Designing a minibinder against an EfeO-type cupredoxin-like domain

An acidic protein surface is awkward to bind, because its carboxylates give up water only at a cost that the partner must repay. This site, on an EfeO-type cupredoxin-like domain-containing protein from Actinomycetota, spread glutamates and aspartates across strands and loops, among tyrosines and a few aliphatic side chains. All structures and binding outcomes here were computed, not measured.

Target sequence: MITRHRWAIAFALPASILTLGACTGSASGGEVTVPVSSTDDGCVVAQTSAPAGNVVFAVTNDGSQETEFYLYKDDGTTIVAEVEHVGPGLTRELAASLEPGTYMTSCDPGMDGDDIRAEFVATDAG

Starting binder: PPPGLTPEEAIAYARLVHFLERKLGYTEEQVAAVVAPILAIEDPEERLRQLIERKKQYEYQYYYQ

The two are predicted to dock like this:
Amino acid sequence: MITRHRWAIAFALPASILTLGACTGSASGGEVTVPVSSTDDGCVVAQTSAPAGNVVFAVTNDGSQETEFYLYKDDGTTIVAEVEHVGPGLTRELAASLEPGTYMTSCDPGMDGDDIRAEFVATDAG
Amino acid sequence: PPPGLTPEEAIAYARLVHFLERKLGYTEEQVAAVVAPILAIEDPEERLRQLIERKKQYEYQYYYQ
């Protein structure tokens, strides 16, 4: 009688308990993290709104060139906050304290002024 | 931003001025001294290029010196 025992390596479970959508606003004071992906021709802001107060933009450069990210007031020129010189593959966080209102996000991949803009709304809880 | 700039120039101007004031602590007079020669350029394409290049020069010194 020949019995073969397989080595059951019971250790190979990656911790897949990451609910990516649950990382919103566990911070005291209303902080919300908004992921941003800057690509060579795109600027993907994961949410178009967040509650007014403390907002963190987590800007990842998924492109091949250095990028920068700006948050403007609704006039499109008044800068509220920025991160600059984000190298390919890096993530930099931008913390801002926002009053209720409309803002503009902007990625400038290649830092040449040809940016990609979108609306972002800081909502009032009341 | 000053009137008469193209939309692209207004953005580049705002970025340069913001950097000078917030990162370098320049006064309004110091900012004016930096931007005045660039704003005197008549060709909008060259003016835009200089606004962008001037900011890159200050950024390089600030981040990589």

The 65-residue binder faced the site with its first and third helices. Residues numbered above 65 below all belong to the target. Each variant was made from, and compared with, the best design so far, called the parent.

The first variant changed Ile52 to Ala and Tyr63 to Phe in helix 3. Ile52 had rested on the target's Asp112, while Tyr63 hydrogen-bonded to Glu84 and lay against His85. Predicted affinity stood below the parent's. No reliable pose emerged, and either the lost bulk or the lost hydroxyl could have been responsible.

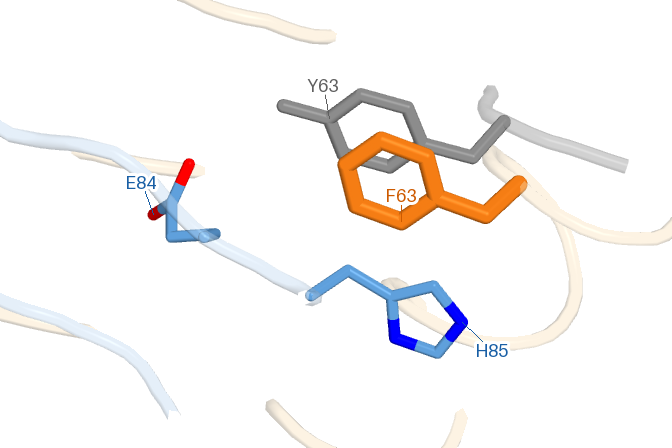
Tyr63 to Phe near Glu84 and His85, with the old side chain gray, the new one orange and target residues blue. These views use one predicted model apiece and draw its polar contacts as dashes; a bond that most other predictions lack is treated as absent in the text.

Lys23 to Ala, in helix 1, replaced a lysine that formed a salt bridge with the target's Glu82. The binder ended up weaker in the prediction. It could not be placed confidently, perhaps because alanine offered the nearby carboxylates no polar partner.

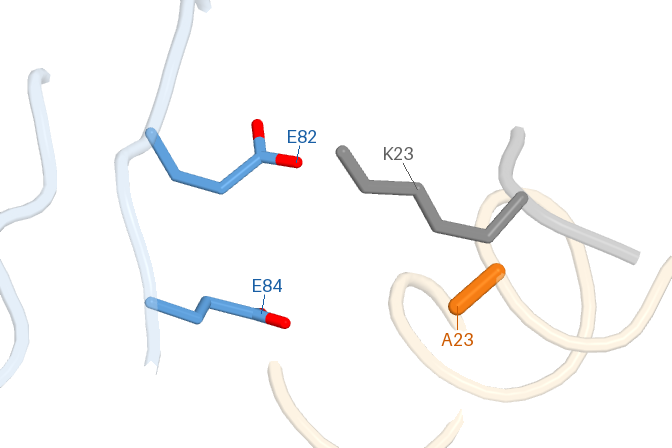
Lys23 to Ala, with the target's Glu82 and Glu84.

Lys56 to Leu altered a helix 3 residue that lay on the target's Met111 and hydrogen-bonded to its backbone. This weakened the modelled interaction and left the pose uncertain. Leucine can pack against methionine but has no side-chain donor, so the hydrogen bond probably mattered.

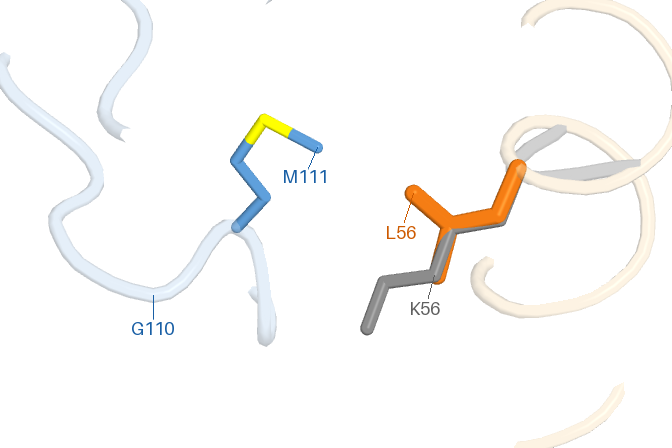
Lys56 to Leu, overlaid on the parent's pose, with the target's Gly110 and Met111.

Next came Arg15 to Trp in helix 1. The arginine had paired with the target's Glu68, Asp108 and Asp115, hydrogen-bonded to Tyr72 and Ser106, and leaned on Tyr70 and Ile79. Introducing tryptophan lowered predicted binding. No dependable pose was found; a rigid, neutral ring was presumably a poor substitute for guanidinium among those acids.

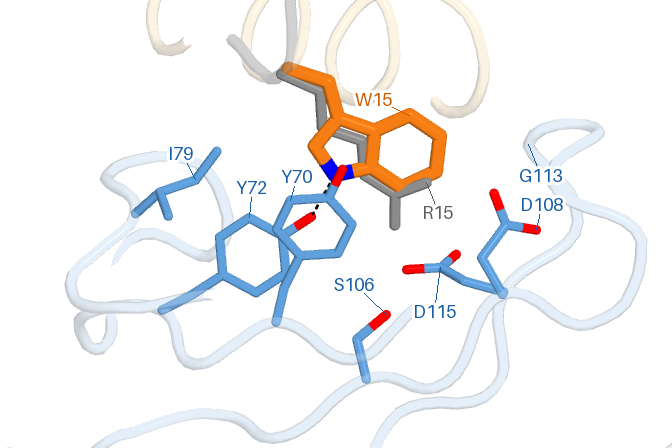
Arg15 to Trp, with target residues including Tyr70, Tyr72, Asp108 and Asp115.

His18 to Arg changed a helix 1 residue that touched the target's Ile79 and hydrogen-bonded to Glu82. Computed affinity stood far above the parent's. Arginine kept the packing, formed a salt bridge with Glu82 and reached the backbone of Ile79 and Val80. Its length and charge apparently suited this strand edge, although Arg15 lost its pairing with Glu68. This variant became the parent.

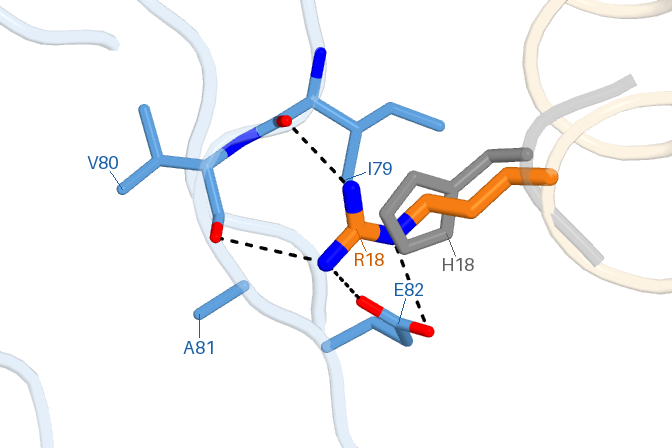
His18 to Arg, with the target's Ile79, Val80, Ala81 and Glu82.

Ile11 to Arg and Glu59 to Tyr came together. Ile11, in helix 1, had packed against the target's Arg117; Glu59, in helix 3, sat near the like charges of Glu68 and Glu84. The result was a much stronger predicted binder. Arg11 spread over Tyr72, Thr77 and Arg117, despite the latter's positive charge. Tyr59 hydrogen-bonded to Glu66 and His85 and nestled against Glu84 and Met111. Trading repulsion for a polar aromatic ring was a plausible explanation, but neither change was tested alone. Both were carried forward.

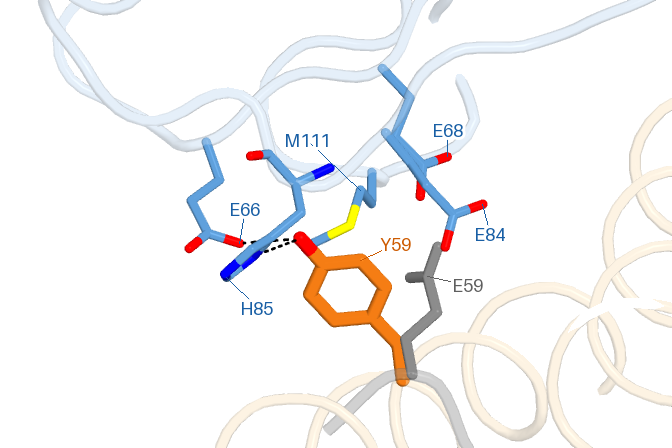
Glu59 to Tyr, with the target's Glu66, Glu68, Glu84, His85 and Met111.

Lys23 to Asn was then paired with Tyr63 to Leu. In this parent both residues lay against the target's Glu84, with Tyr63 also hydrogen-bonding to it and touching His85. The pair weakened the computed interaction. Asn23 only grazed Glu84 and Leu63 kept just His85, suggesting a looser hold around that glutamate.

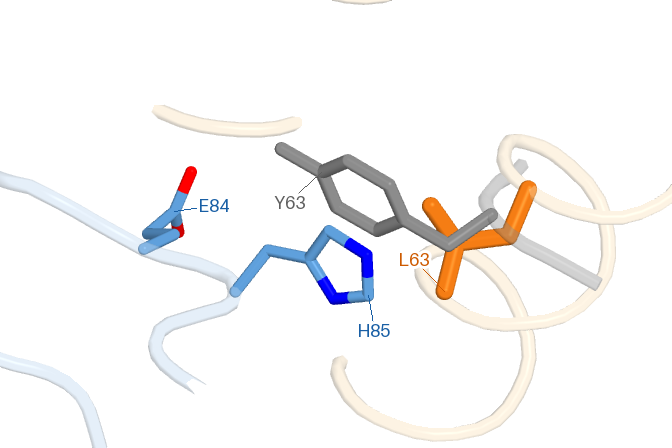
Tyr63 to Leu, with the target's Glu84 and His85.

Tyr64 to His replaced a helix 3 ring that hydrogen-bonded to the target's Glu66 and touched His85. Predicted binding remained essentially intact, and the parent was retained. Histidine preserved the bond to Glu66, so the lost His85 contact seemed dispensable.

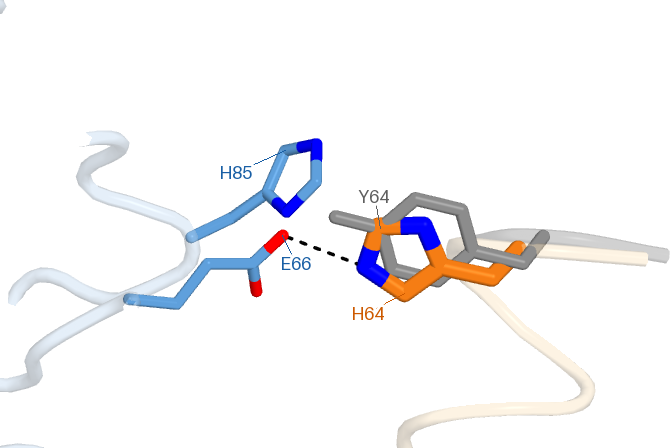
Tyr64 to His, with the target's Glu66 and His85.

Glu8 to Thr concerned a helix 1 position with no persistent target contact. Modelled affinity stood level with the parent's. Threonine merely brushed the target's Gly113, as befitted a peripheral position, and was not kept.

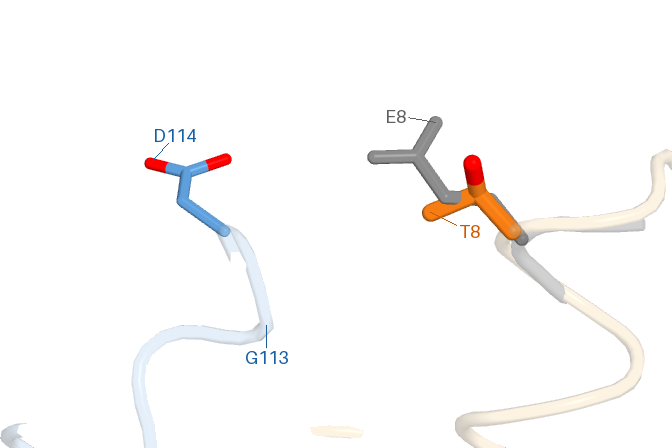
Glu8 to Thr, with the target's Gly113 and Asp114.

Another variant combined Pro1 to Ile with Arg15 to Ser. The terminal proline had skimmed the target's Thr77, while Arg15 now engaged Tyr70, Tyr72 and Asp108. The binder came out far weaker in the prediction. Ile1 settled on Thr77 and Ser15 hydrogen-bonded to Tyr70, but the links to Tyr72 and Asp108 vanished. Given the tryptophan result, losing arginine was the likelier cause.

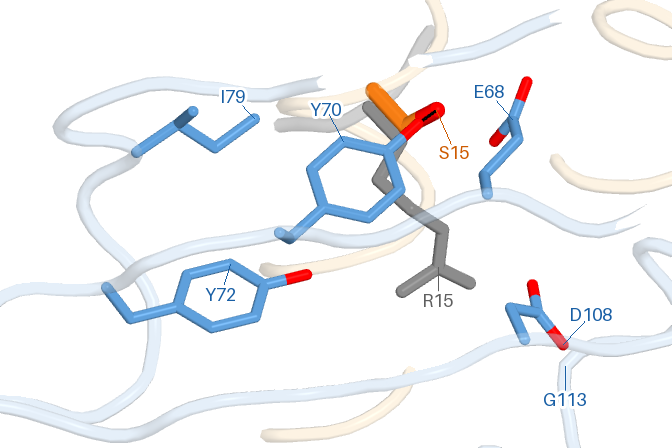
Arg15 to Ser, with target residues including Tyr70, Tyr72 and Asp108.

Pro1 to Tyr and Glu8 to Trp put aromatic rings where the parent had only a glancing contact with the target's Thr77 and no steady contact, respectively. They weakened the predicted interaction. Tyr1 rested on Thr77, and Trp8 lay over Gly113 and Asp114, hydrogen-bonding to the glycine backbone. These added contacts did not explain the decline.

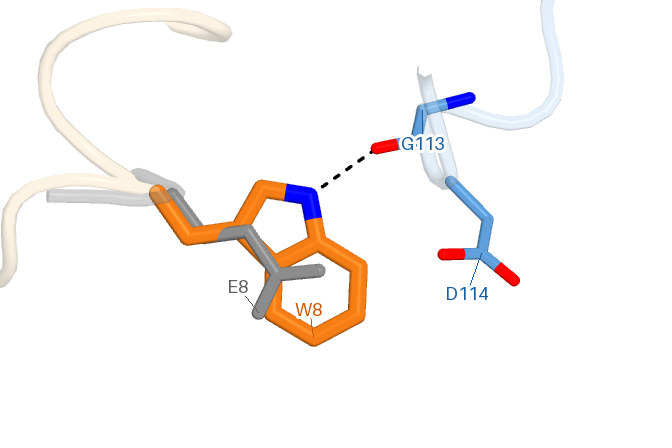
Glu8 to Trp, with the target's Gly113 and Asp114.

Tyr63 to Leu was also made alone, replacing the ring that lay on the target's Glu84 and His85 and hydrogen-bonded to the former. It lowered computed binding sharply. Leucine scarcely reached His85, the binder's Phe19 and Lys23 came off Glu84, and Tyr59 no longer packed against Glu66. Tyr63 therefore seemed to support its neighbours' contacts too. Why the loss was milder alongside Asn23 remained unclear.

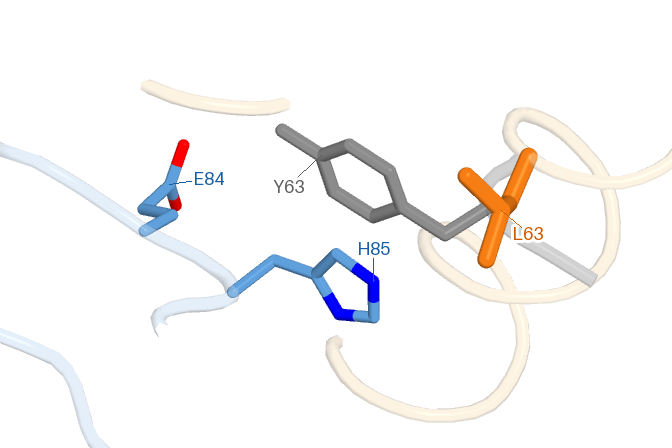
Tyr63 to Leu as a single change, with the target's Glu84 and His85.

Arg11 to Asn came with Lys55 to Thr. Arg11 had covered the target's Tyr72, Thr77 and Arg117, and Lys55, in helix 3, had formed a salt bridge with Glu68. Predicted affinity fell far below the parent's, with no trustworthy pose. Both changes removed reach and positive charge opposite an acidic surface, and their effects could not be separated.

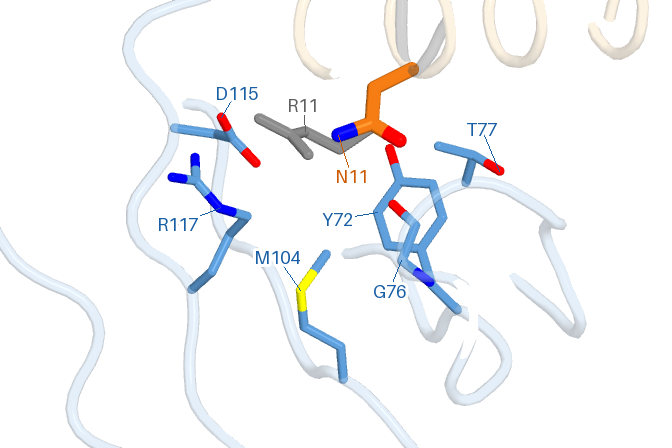
Arg11 to Asn, overlaid on the parent's pose, with target residues including Tyr72, Thr77 and Arg117.

Glu8 to Asp and Lys23 to Thr altered the peripheral glutamate and the lysine resting on the target's Glu84. The variant was predicted to bind much like the parent and was set aside. Asp8 grazed Arg117, while Thr23 hydrogen-bonded to Glu84. In this background, a neutral polar contact apparently sufficed at position 23.

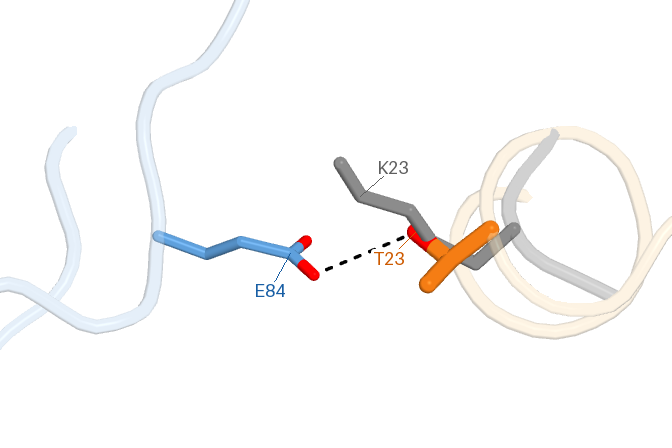
Lys23 to Thr, with the target's Glu84.

Lys55 to Tyr and Tyr64 to Met replaced the salt bridge partner of the target's Glu68 and the ring touching Glu66 and His85. Together they weakened the modelled interaction. Tyr55 hydrogen-bonded to Glu68 and touched Met111, but Met64 made no lasting contact, and the binder's Arg15 shifted from Tyr72 toward Glu68. The missing charge or the missing bond to Glu66 could each have contributed.

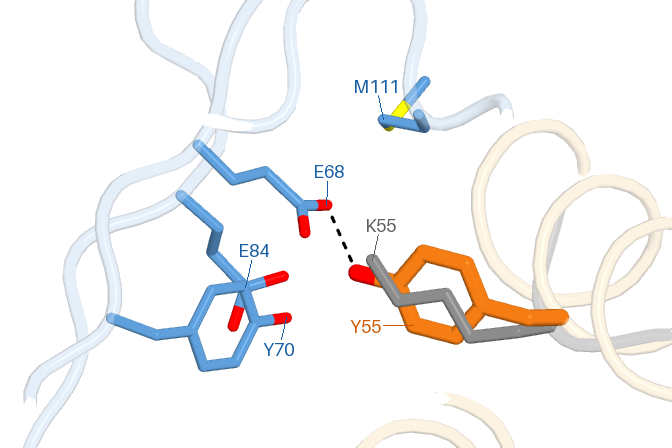
Lys55 to Tyr, with the target's Glu68, Tyr70, Glu84 and Met111.

Arg22 to Asn changed a helix 1 residue that only brushed the target's Glu82. It left predicted binding about where it was and was not adopted. Asparagine was equally remote, suggesting that this charge contributed little.

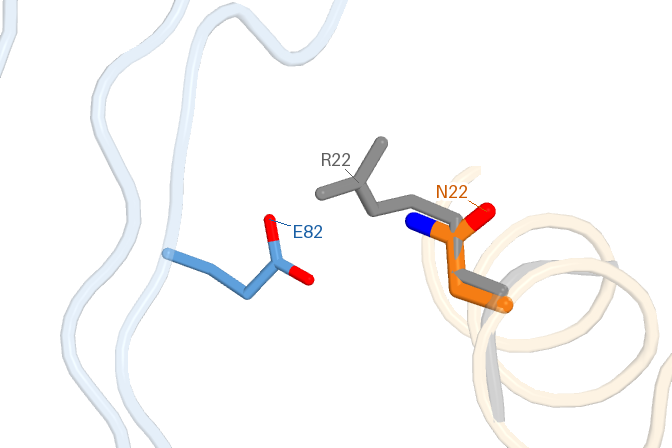
Arg22 to Asn, with the target's Glu82.

Ala10 to Pro replaced a small helix 1 residue sitting against the target's Thr77. Computed affinity dropped below the parent's. The contact survived, so the cause may have lain within the binder: proline lacks a backbone amide hydrogen and can strain a helix.

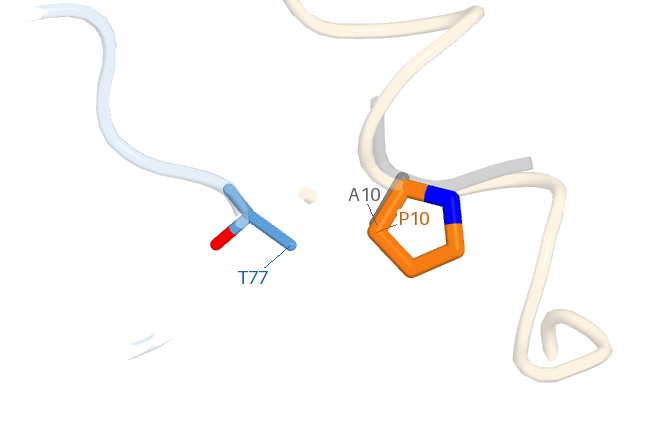
Ala10 to Pro, with the target's Thr77.

Arg22 to Lys was combined with Lys56 to Gln. Arg22 had been marginal at the target's Glu82, whereas Lys56 now bonded to the Gly110 backbone, lay on Met111 and paired with Asp112. The binder ended up level with the parent in the prediction and did not replace it. Lys22 gained a salt bridge with Glu82, and Gln56 hydrogen-bonded to the Met111 backbone. Unlike leucine, glutamine remained a donor, though Lys22 might have masked a cost.

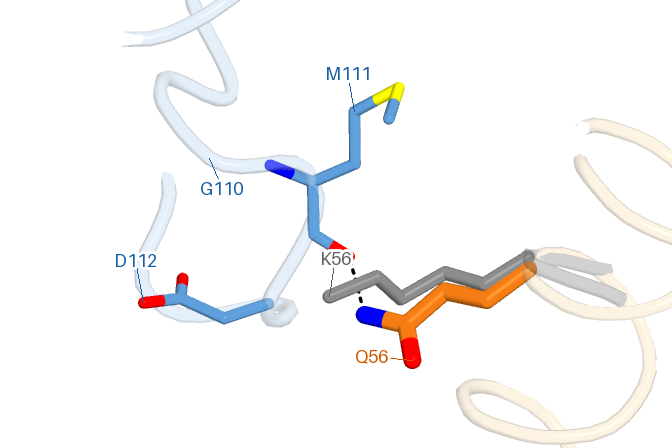
Lys56 to Gln, with the target's Gly110, Met111 and Asp112.

The best design thus carried His18 to Arg, Ile11 to Arg and Glu59 to Tyr. It had a confidently modelled interface and was predicted to bind far better than the starting binder.

Final binder: PPPGLTPEEARAYARLVRFLERKLGYTEEQVAAVVAPILAIEDPEERLRQLIERKKQYYYQYYYQ

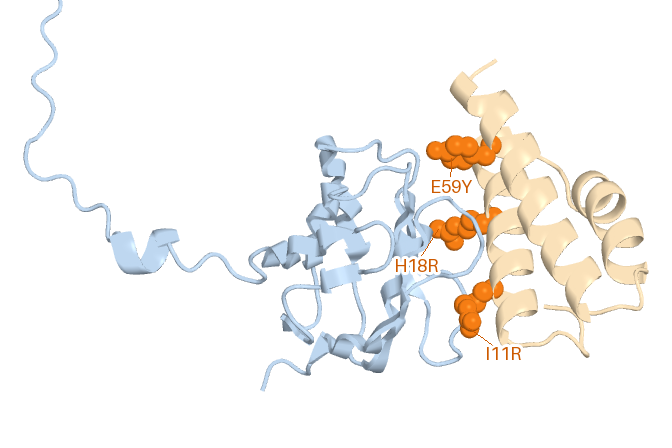
The final complex, with the target pale blue, the binder pale orange and the side chains that differ from the start as orange spheres.

The predictions favored long, positive side chains on helix 1: Arg15 reaching the target's Tyr70, Tyr72 and Asp108, and Arg18 meeting Glu82 and the neighbouring backbone. On helix 3 they favored Tyr63 against Glu84 and His85. Arg11, Tyr59 and Lys55 also belonged to the preferred interface, although each was changed only in combination. Hydrogen-bonding side chains appeared to suit binder positions 23, 56 and 64, while 8 and 22 tolerated modest polar changes. The predictions argued against replacing these polar contacts with purely hydrophobic groups, shortening the interface arginines, adding aromatic bulk at positions 1 and 8 together, or placing proline at 10, and probably against an acid at 59 facing the target's glutamates.